# Substitutions in a minibinder against TrmB

A histidine is the only aromatic residue in this site, set among valines and leucines with charged side chains around the rim. The site belongs to the sugar-specific transcriptional regulator TrmB from Halobacteria, and the binder is a helical protein of 78 residues. All structures and binding effects here are computed, not measured.

Target sequence: MLAGTPTVVEIVDTLLDLPARRESDESELAELAGVSRRSAQSHTETLVRAGVLTEVPGTTPQRYRVDEDSEVVEHLWELDAAVARSGPTRD

Starting binder: MRRRRSLTARVAAVLLAPGAPPEFLAPIAEEIRANRAVGRAVKRFLRSFRRTLRENADDDEESEEVEEIIEAIEELLD

Each trial alters the working design, meaning the best binder so far.

## Around the target's Val9 and Ala50

Is Arg10Phe expected to increase the binder's affinity?

Prediction: No; little change is expected. Arg10, in the binder's first helix, rests against the target's Val9, which the phenylalanine only grazes. Binder Arg5 also leaves Val9, and binder Thr8 loses its hydrogen bond to target Asp80. The added hydrophobic ring appears to find little to cover, and it is not kept.

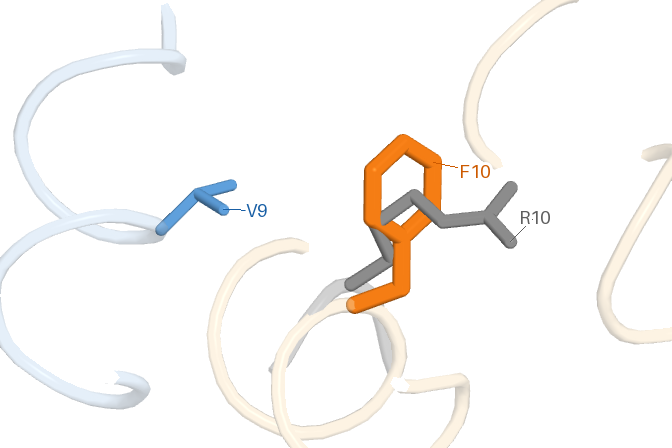
Arg10Phe beside target Val9, with the old side chain gray, the new one orange and the target blue. Only one of the repeated predictions is pictured each time, with dashes for its possible hydrogen bonds; the text follows the consensus of the predictions, so the two can differ.

What is the call on Met1Ser + Arg5Tyr + Thr52His: keep, cut or indifferent?

Prediction: Keep; binding improves. In the binder's opening loop, Arg5 touches only target Val9, whereas tyrosine lies across Val9, Glu10 and Asp13 and hydrogen-bonds to Glu10. In the third helix, His52 retains threonine's contacts with target Ala50 and Val72 and adds hydrogen bonds to the backbone of Arg49 and Gly51. Ser1 makes no lasting contact. Rings with polar groups plausibly suit these partly polar edges, though neither is tested alone. All three enter the working design.

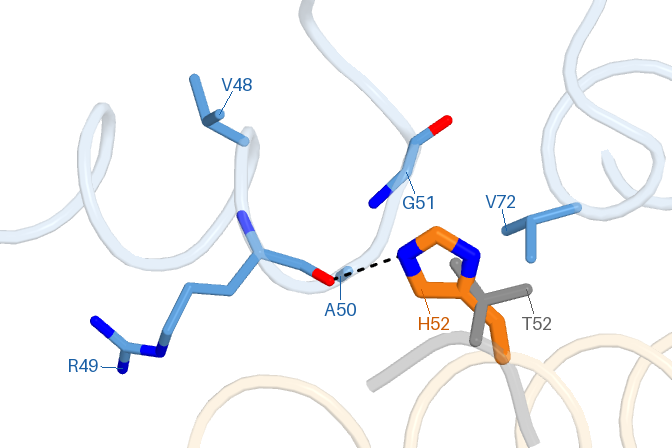
Thr52His with target Arg49, Ala50, Gly51 and Val72.

## The face around the target's His75

Is Ala17Val + Glu23Gln + Ser48Gly worth making?

Prediction: Probably not; binding falls. Binder Ser48 sits against target Glu71 and His75, hydrogen-bonding to the histidine, while glycine hardly reaches either and may loosen the third helix. Binder Val17 trades alanine's contact with target Pro6 for Gly4 and Val8, and neighboring Leu16 loses target Thr46 and Leu47. Position 23 stays off the interface. Either disturbed patch could be responsible.

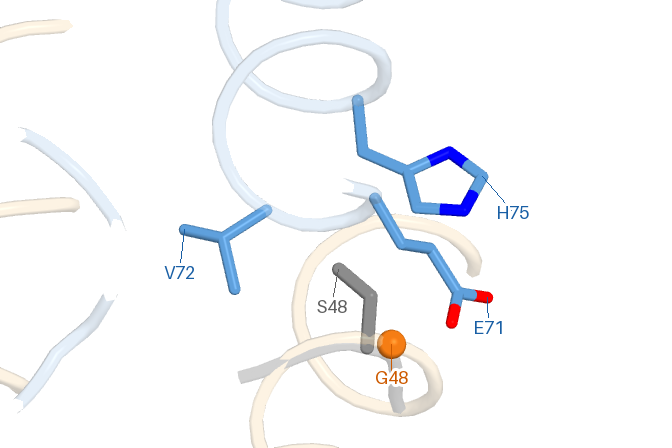
Ser48Gly facing target Glu71, Val72 and His75.

Does binding go down after Ala13Asp + Arg44Tyr + Phe45Trp + Arg51Leu?

Prediction: Yes, it goes down. The binder's third helix gives up its salt bridges from Arg44 to target Glu78 and from Arg51 to Glu71. Trp45 keeps phenylalanine's contacts with target His75 and Leu76 and hydrogen-bonds to the Val72 backbone, while binder Asp13 puts a charge against hydrophobic target Val9. Poorer charge matching is a plausible cause, and the set is dropped.

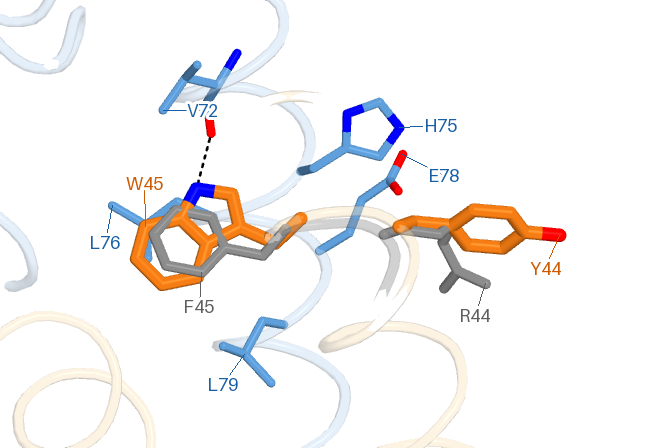
Phe45Trp and Arg44Tyr near target Val72, His75, Leu76 and Glu78.

Should Glu23Pro + Val38Ile + Phe45Gln + Arg51Lys raise affinity?

Prediction: No; a large decrease is expected. Binder Ile38 still meets target Ala82 and Val83, and Lys51 preserves the salt bridge to Glu71. Gln45 hydrogen-bonds to the backbone of target Val72 and Leu76, but replaces an aromatic ring with a polar amide in a largely hydrophobic spot. That may be the cost, although Pro23, away from the target, could also disturb the binder's second helix.

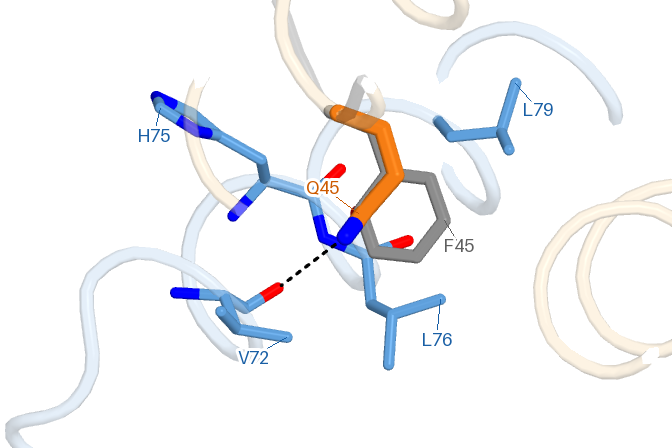
Phe45Gln among target Val72, His75, Leu76 and Leu79.

## The binder's first and second helices and opening loop

Keep, cut or indifferent on Pro22Arg?

Prediction: Keep; binding improves. Neither residue makes steady contact with the target from this place in the second helix, so contacts do not explain the gain. Arginine might favor the helix or complement the target's overall negative charge. It joins the working design.

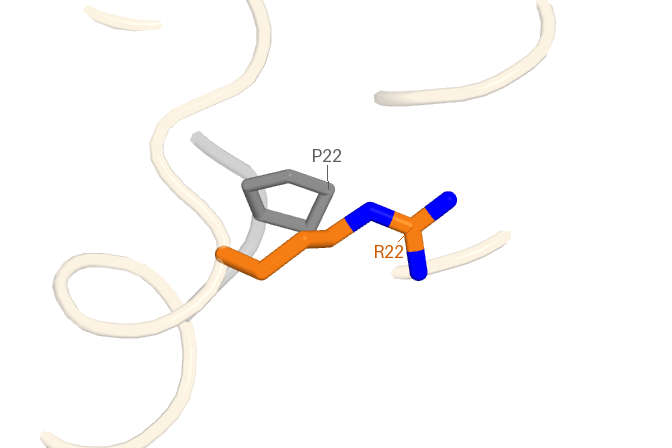
Pro22Arg, with no target residue close enough to be drawn.

Would Arg3Ala + Leu7Phe + Val11Pro + Ser48Arg be worthwhile?

Prediction: Probably not; binding falls sharply, and the variant has no reliable placement on the target. In the working design, binder Leu7 covers target Val83, Val11 covers Leu79, and Ser48 sits against Glu71 and His75, while Arg3 has no steady partner. Proline could break the first helix, and the larger residues at 7 and 48 could crowd the interface, but these remain guesses.

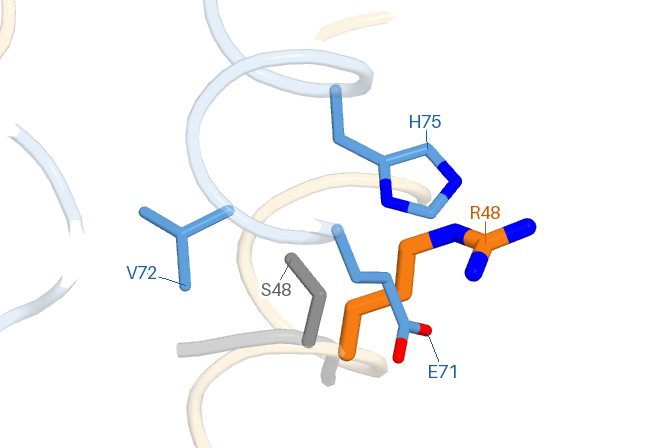
Ser48Arg laid onto the earlier design's pose, beside target Glu71, Val72 and His75.

Does Arg2Leu + Ser63Thr weaken binding?

Prediction: No, it strengthens it. Neither position, in the opening loop or the fourth helix, holds a steady target contact before or after, so the cause is unclear. Binder Leu2 does lie against target Val9 in later models, which hints at a hydrophobic benefit. Both substitutions are carried forward.

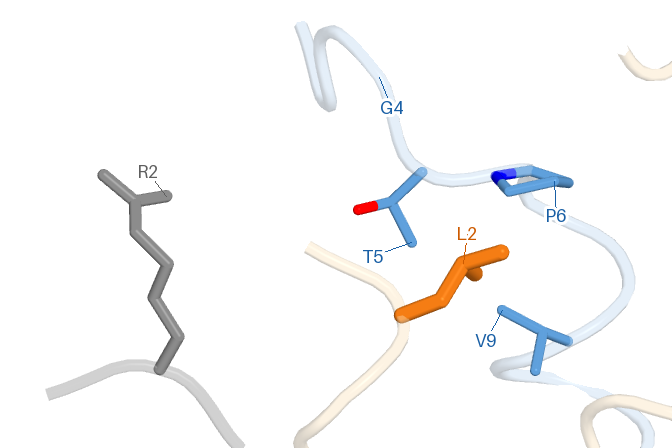
Arg2Leu near target Thr5, Pro6 and Val9, with the old binder laid onto the new pose.

Is higher affinity expected from Leu2His + Arg4Tyr + Leu7Met + Leu16Met?

Prediction: No; a large decrease is expected. Binder Leu16, at the end of the first helix, nestles against target Val8 and Leu47, whereas methionine moves to Ala50 and Val52. Met7 stays on target Val83, His2 has no steady partner, and Tyr4 brushes Asp13 instead of Glu10. Branched leucine may fit the Val8 patch better than flexible methionine, though the other substitutions could contribute.

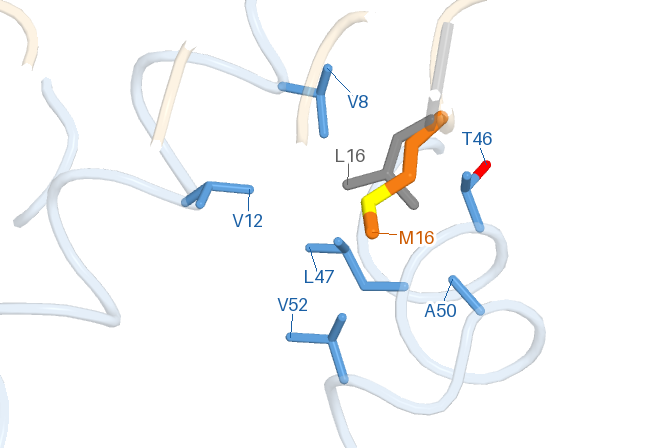
Leu16Met among target Val8, Leu47, Ala50 and Val52.

## The rims at the target's Arg49, Asp13 and Glu71

What is the verdict on Arg10His + Phe24Ala + Glu62His?

Prediction: Cut; binding worsens greatly. Binder His62 loses glutamate's salt bridge to target Arg49, and binder Tyr5 slips off target Asp13. Position 10 only skims target Val9 either way, and position 24 has no steady contact. The direct changes seem modest for such a fall; removing the large Phe24 side chain may undermine the binder's own packing.

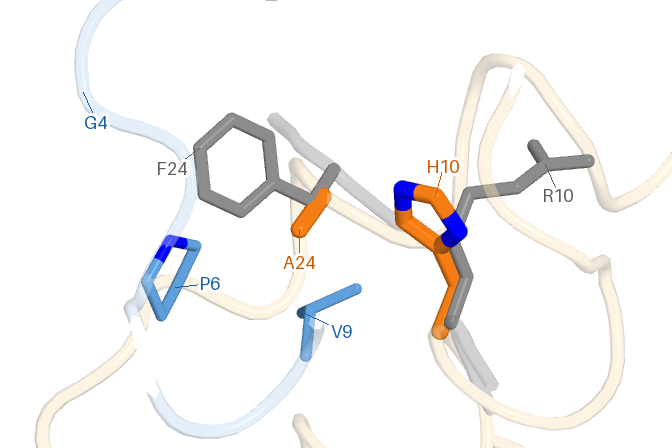
Arg10His and Phe24Ala near target Gly4, Pro6 and Val9.

Is it worth trying Ala9Pro + Phe45Met + Asp58Lys?

Prediction: Probably not; binding falls. Binder Pro9 adds target Val9 and Val12 to alanine's contact with Asp13, but may strain the first helix. Met45 keeps the contacts with target His75 and Leu76, without an aromatic ring. Loop residue Asp58 has no steady partner here, and lysine brings a positive charge close to target Arg49, where repulsion is likely. Any of the three could matter.

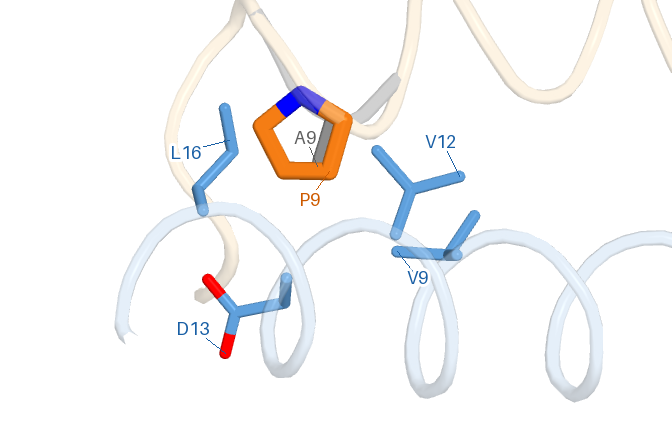
Ala9Pro beside target Val9, Val12, Asp13 and Leu16.

Does binding drop with Ile32Ala + Asn35Ser + Ser48Ala + Glu75Arg?

Prediction: No, it rises. Binder Ala48 still fits against target Glu71 and His75 without serine's hydrogen bond, so that bond appears dispensable. Alanine favors a helix and, unlike glycine, offers a methyl group for packing. Binder Ser35 touches target Ser86 more lightly than asparagine does, and binder positions 32 and 75 stay clear of the target. No single substitution can be credited, and all four enter the working design.

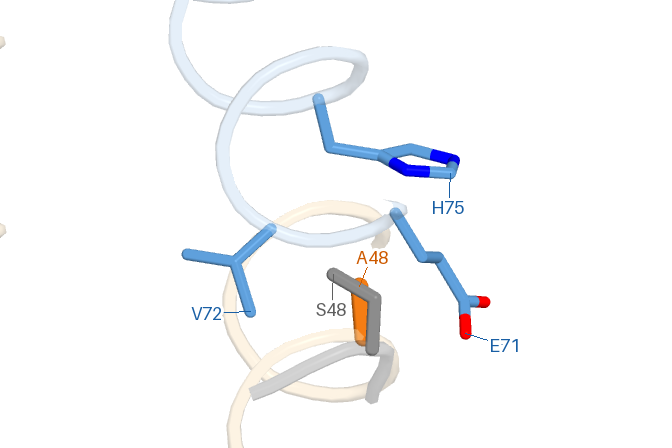
Ser48Ala facing target Glu71, Val72 and His75.

Is Tyr5Trp + Ser6Ile + Asp58Tyr expected to tighten binding?

Prediction: No; a large decrease is expected. The binder shifts on the target, and Trp5 abandons tyrosine's place on Val9, Glu10 and Asp13 for Val83 and Ala84. Binder Ile6 grazes target Asp13 instead of Leu16 and Asp80. Binder Asp58, which now forms a salt bridge with target Arg49, gives way to a tyrosine that hydrogen-bonds to the backbone there. The new contacts apparently cannot make up for the displaced ones.

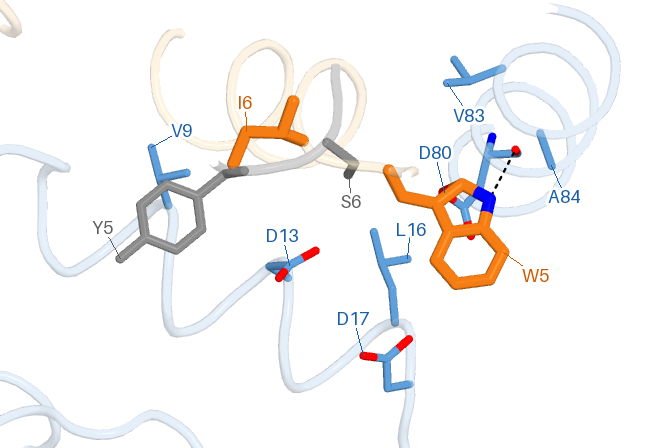
Tyr5Trp and Ser6Ile near target Val9, Asp13, Val83 and Ala84, with the old binder laid onto the new pose.

Should Arg4Glu + Leu7Gln + Ala9Leu + Ala13Gly be kept or cut?

Prediction: Cut; binding worsens greatly. Binder Gln7 sets a polar group against target Val83, Gly13 nearly loses Val9, and Glu4 has no steady contact. Leu9 reaches more of the target, spanning Val9, Val12 and Asp13, yet binder Tyr5 lets go of target Glu10 and binder Leu2 leaves Val9. Crowding at position 9 and weaker hydrophobic packing are both plausible.

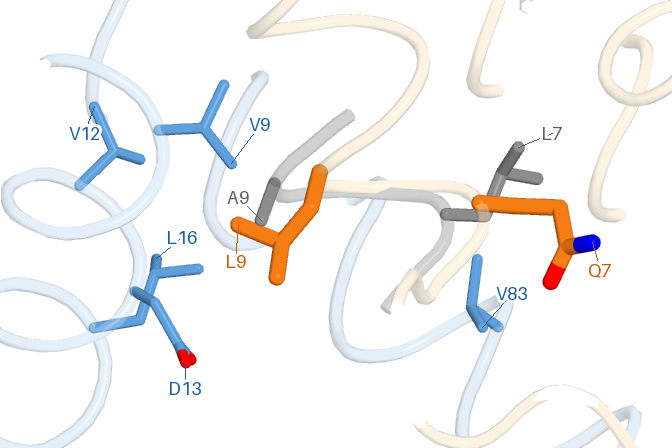
Ala9Leu and Leu7Gln with target Val9, Val12, Asp13 and Val83.

Is Glu62Asp worth it?

Prediction: Not for binding; little change is expected. The shorter side chain in the binder's fourth helix loses the salt bridge to target Arg49. That bridge therefore seems to contribute little, perhaps because binder Asp58 can also pair with the arginine. Glu62 stays.

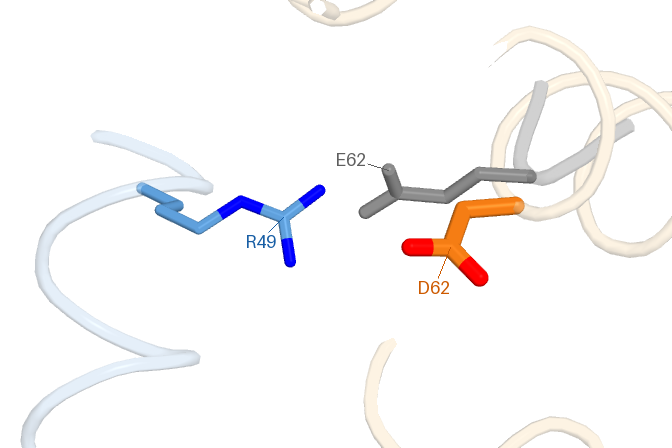
Glu62Asp near target Arg49.

Does binding go down after Arg4Asp?

Prediction: No, it stays about level. Binder Arg4 only brushes target Glu10, and aspartate makes no steady contact. This loop position is probably too exposed for its charge to matter much. Arg4 stays.

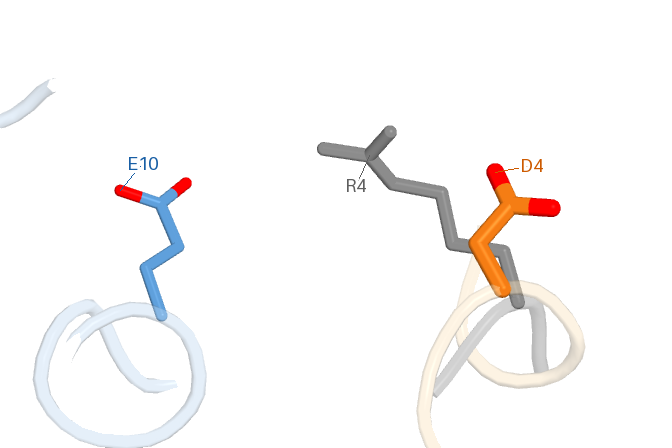
Arg4Asp near target Glu10.

## What the target wants from a binder

The best design carries Met1Ser + Arg2Leu + Arg5Tyr + Pro22Arg + Ile32Ala + Asn35Ser + Ser48Ala + Thr52His + Ser63Thr + Glu75Arg. It is predicted to bind far better than the start, with a confidently modelled interface.

Final binder: SLRRYSLTARVAAVLLAPGAPREFLAPIAEEARASRAVGRAVKRFLRAFRRHLRENADDDEETEEVEEIIEAIERLLD

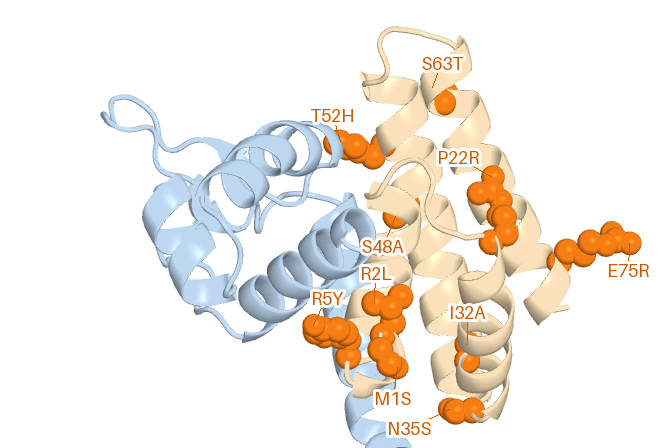
The final complex, with the target pale blue, the binder pale orange and side chains that differ from the start as orange spheres.

The predictions favor a hydrophobic center, though most evidence comes from grouped substitutions. Binder Leu7, Val11, Val38, Ala41 and Val42 cover the target's Leu79 and Val83 patch, Leu16 meets Val8 and Leu47, and Phe45 lies against Val72, His75, Leu76 and Leu79. Alanine suits the close approaches at binder positions 9, 13 and 48.

Toward the edges, they favor side chains that both pack and hydrogen-bond: binder Tyr5 at target Glu10, Thr8 at Asp80, and His52 along the backbone from Arg49 to Gly51. A positive residue at binder position 51 complements target Glu71, and acidic residues suit Arg49, although the bridge from Glu62 appears dispensable.

The predictions argue against proline or glycine in the contacting helices, polar replacements for Leu7 or Phe45, stripping the Phe24 side chain, and positive charge beside the target's Arg49. Extra bulk and extra contacts alone do not reliably improve predicted binding.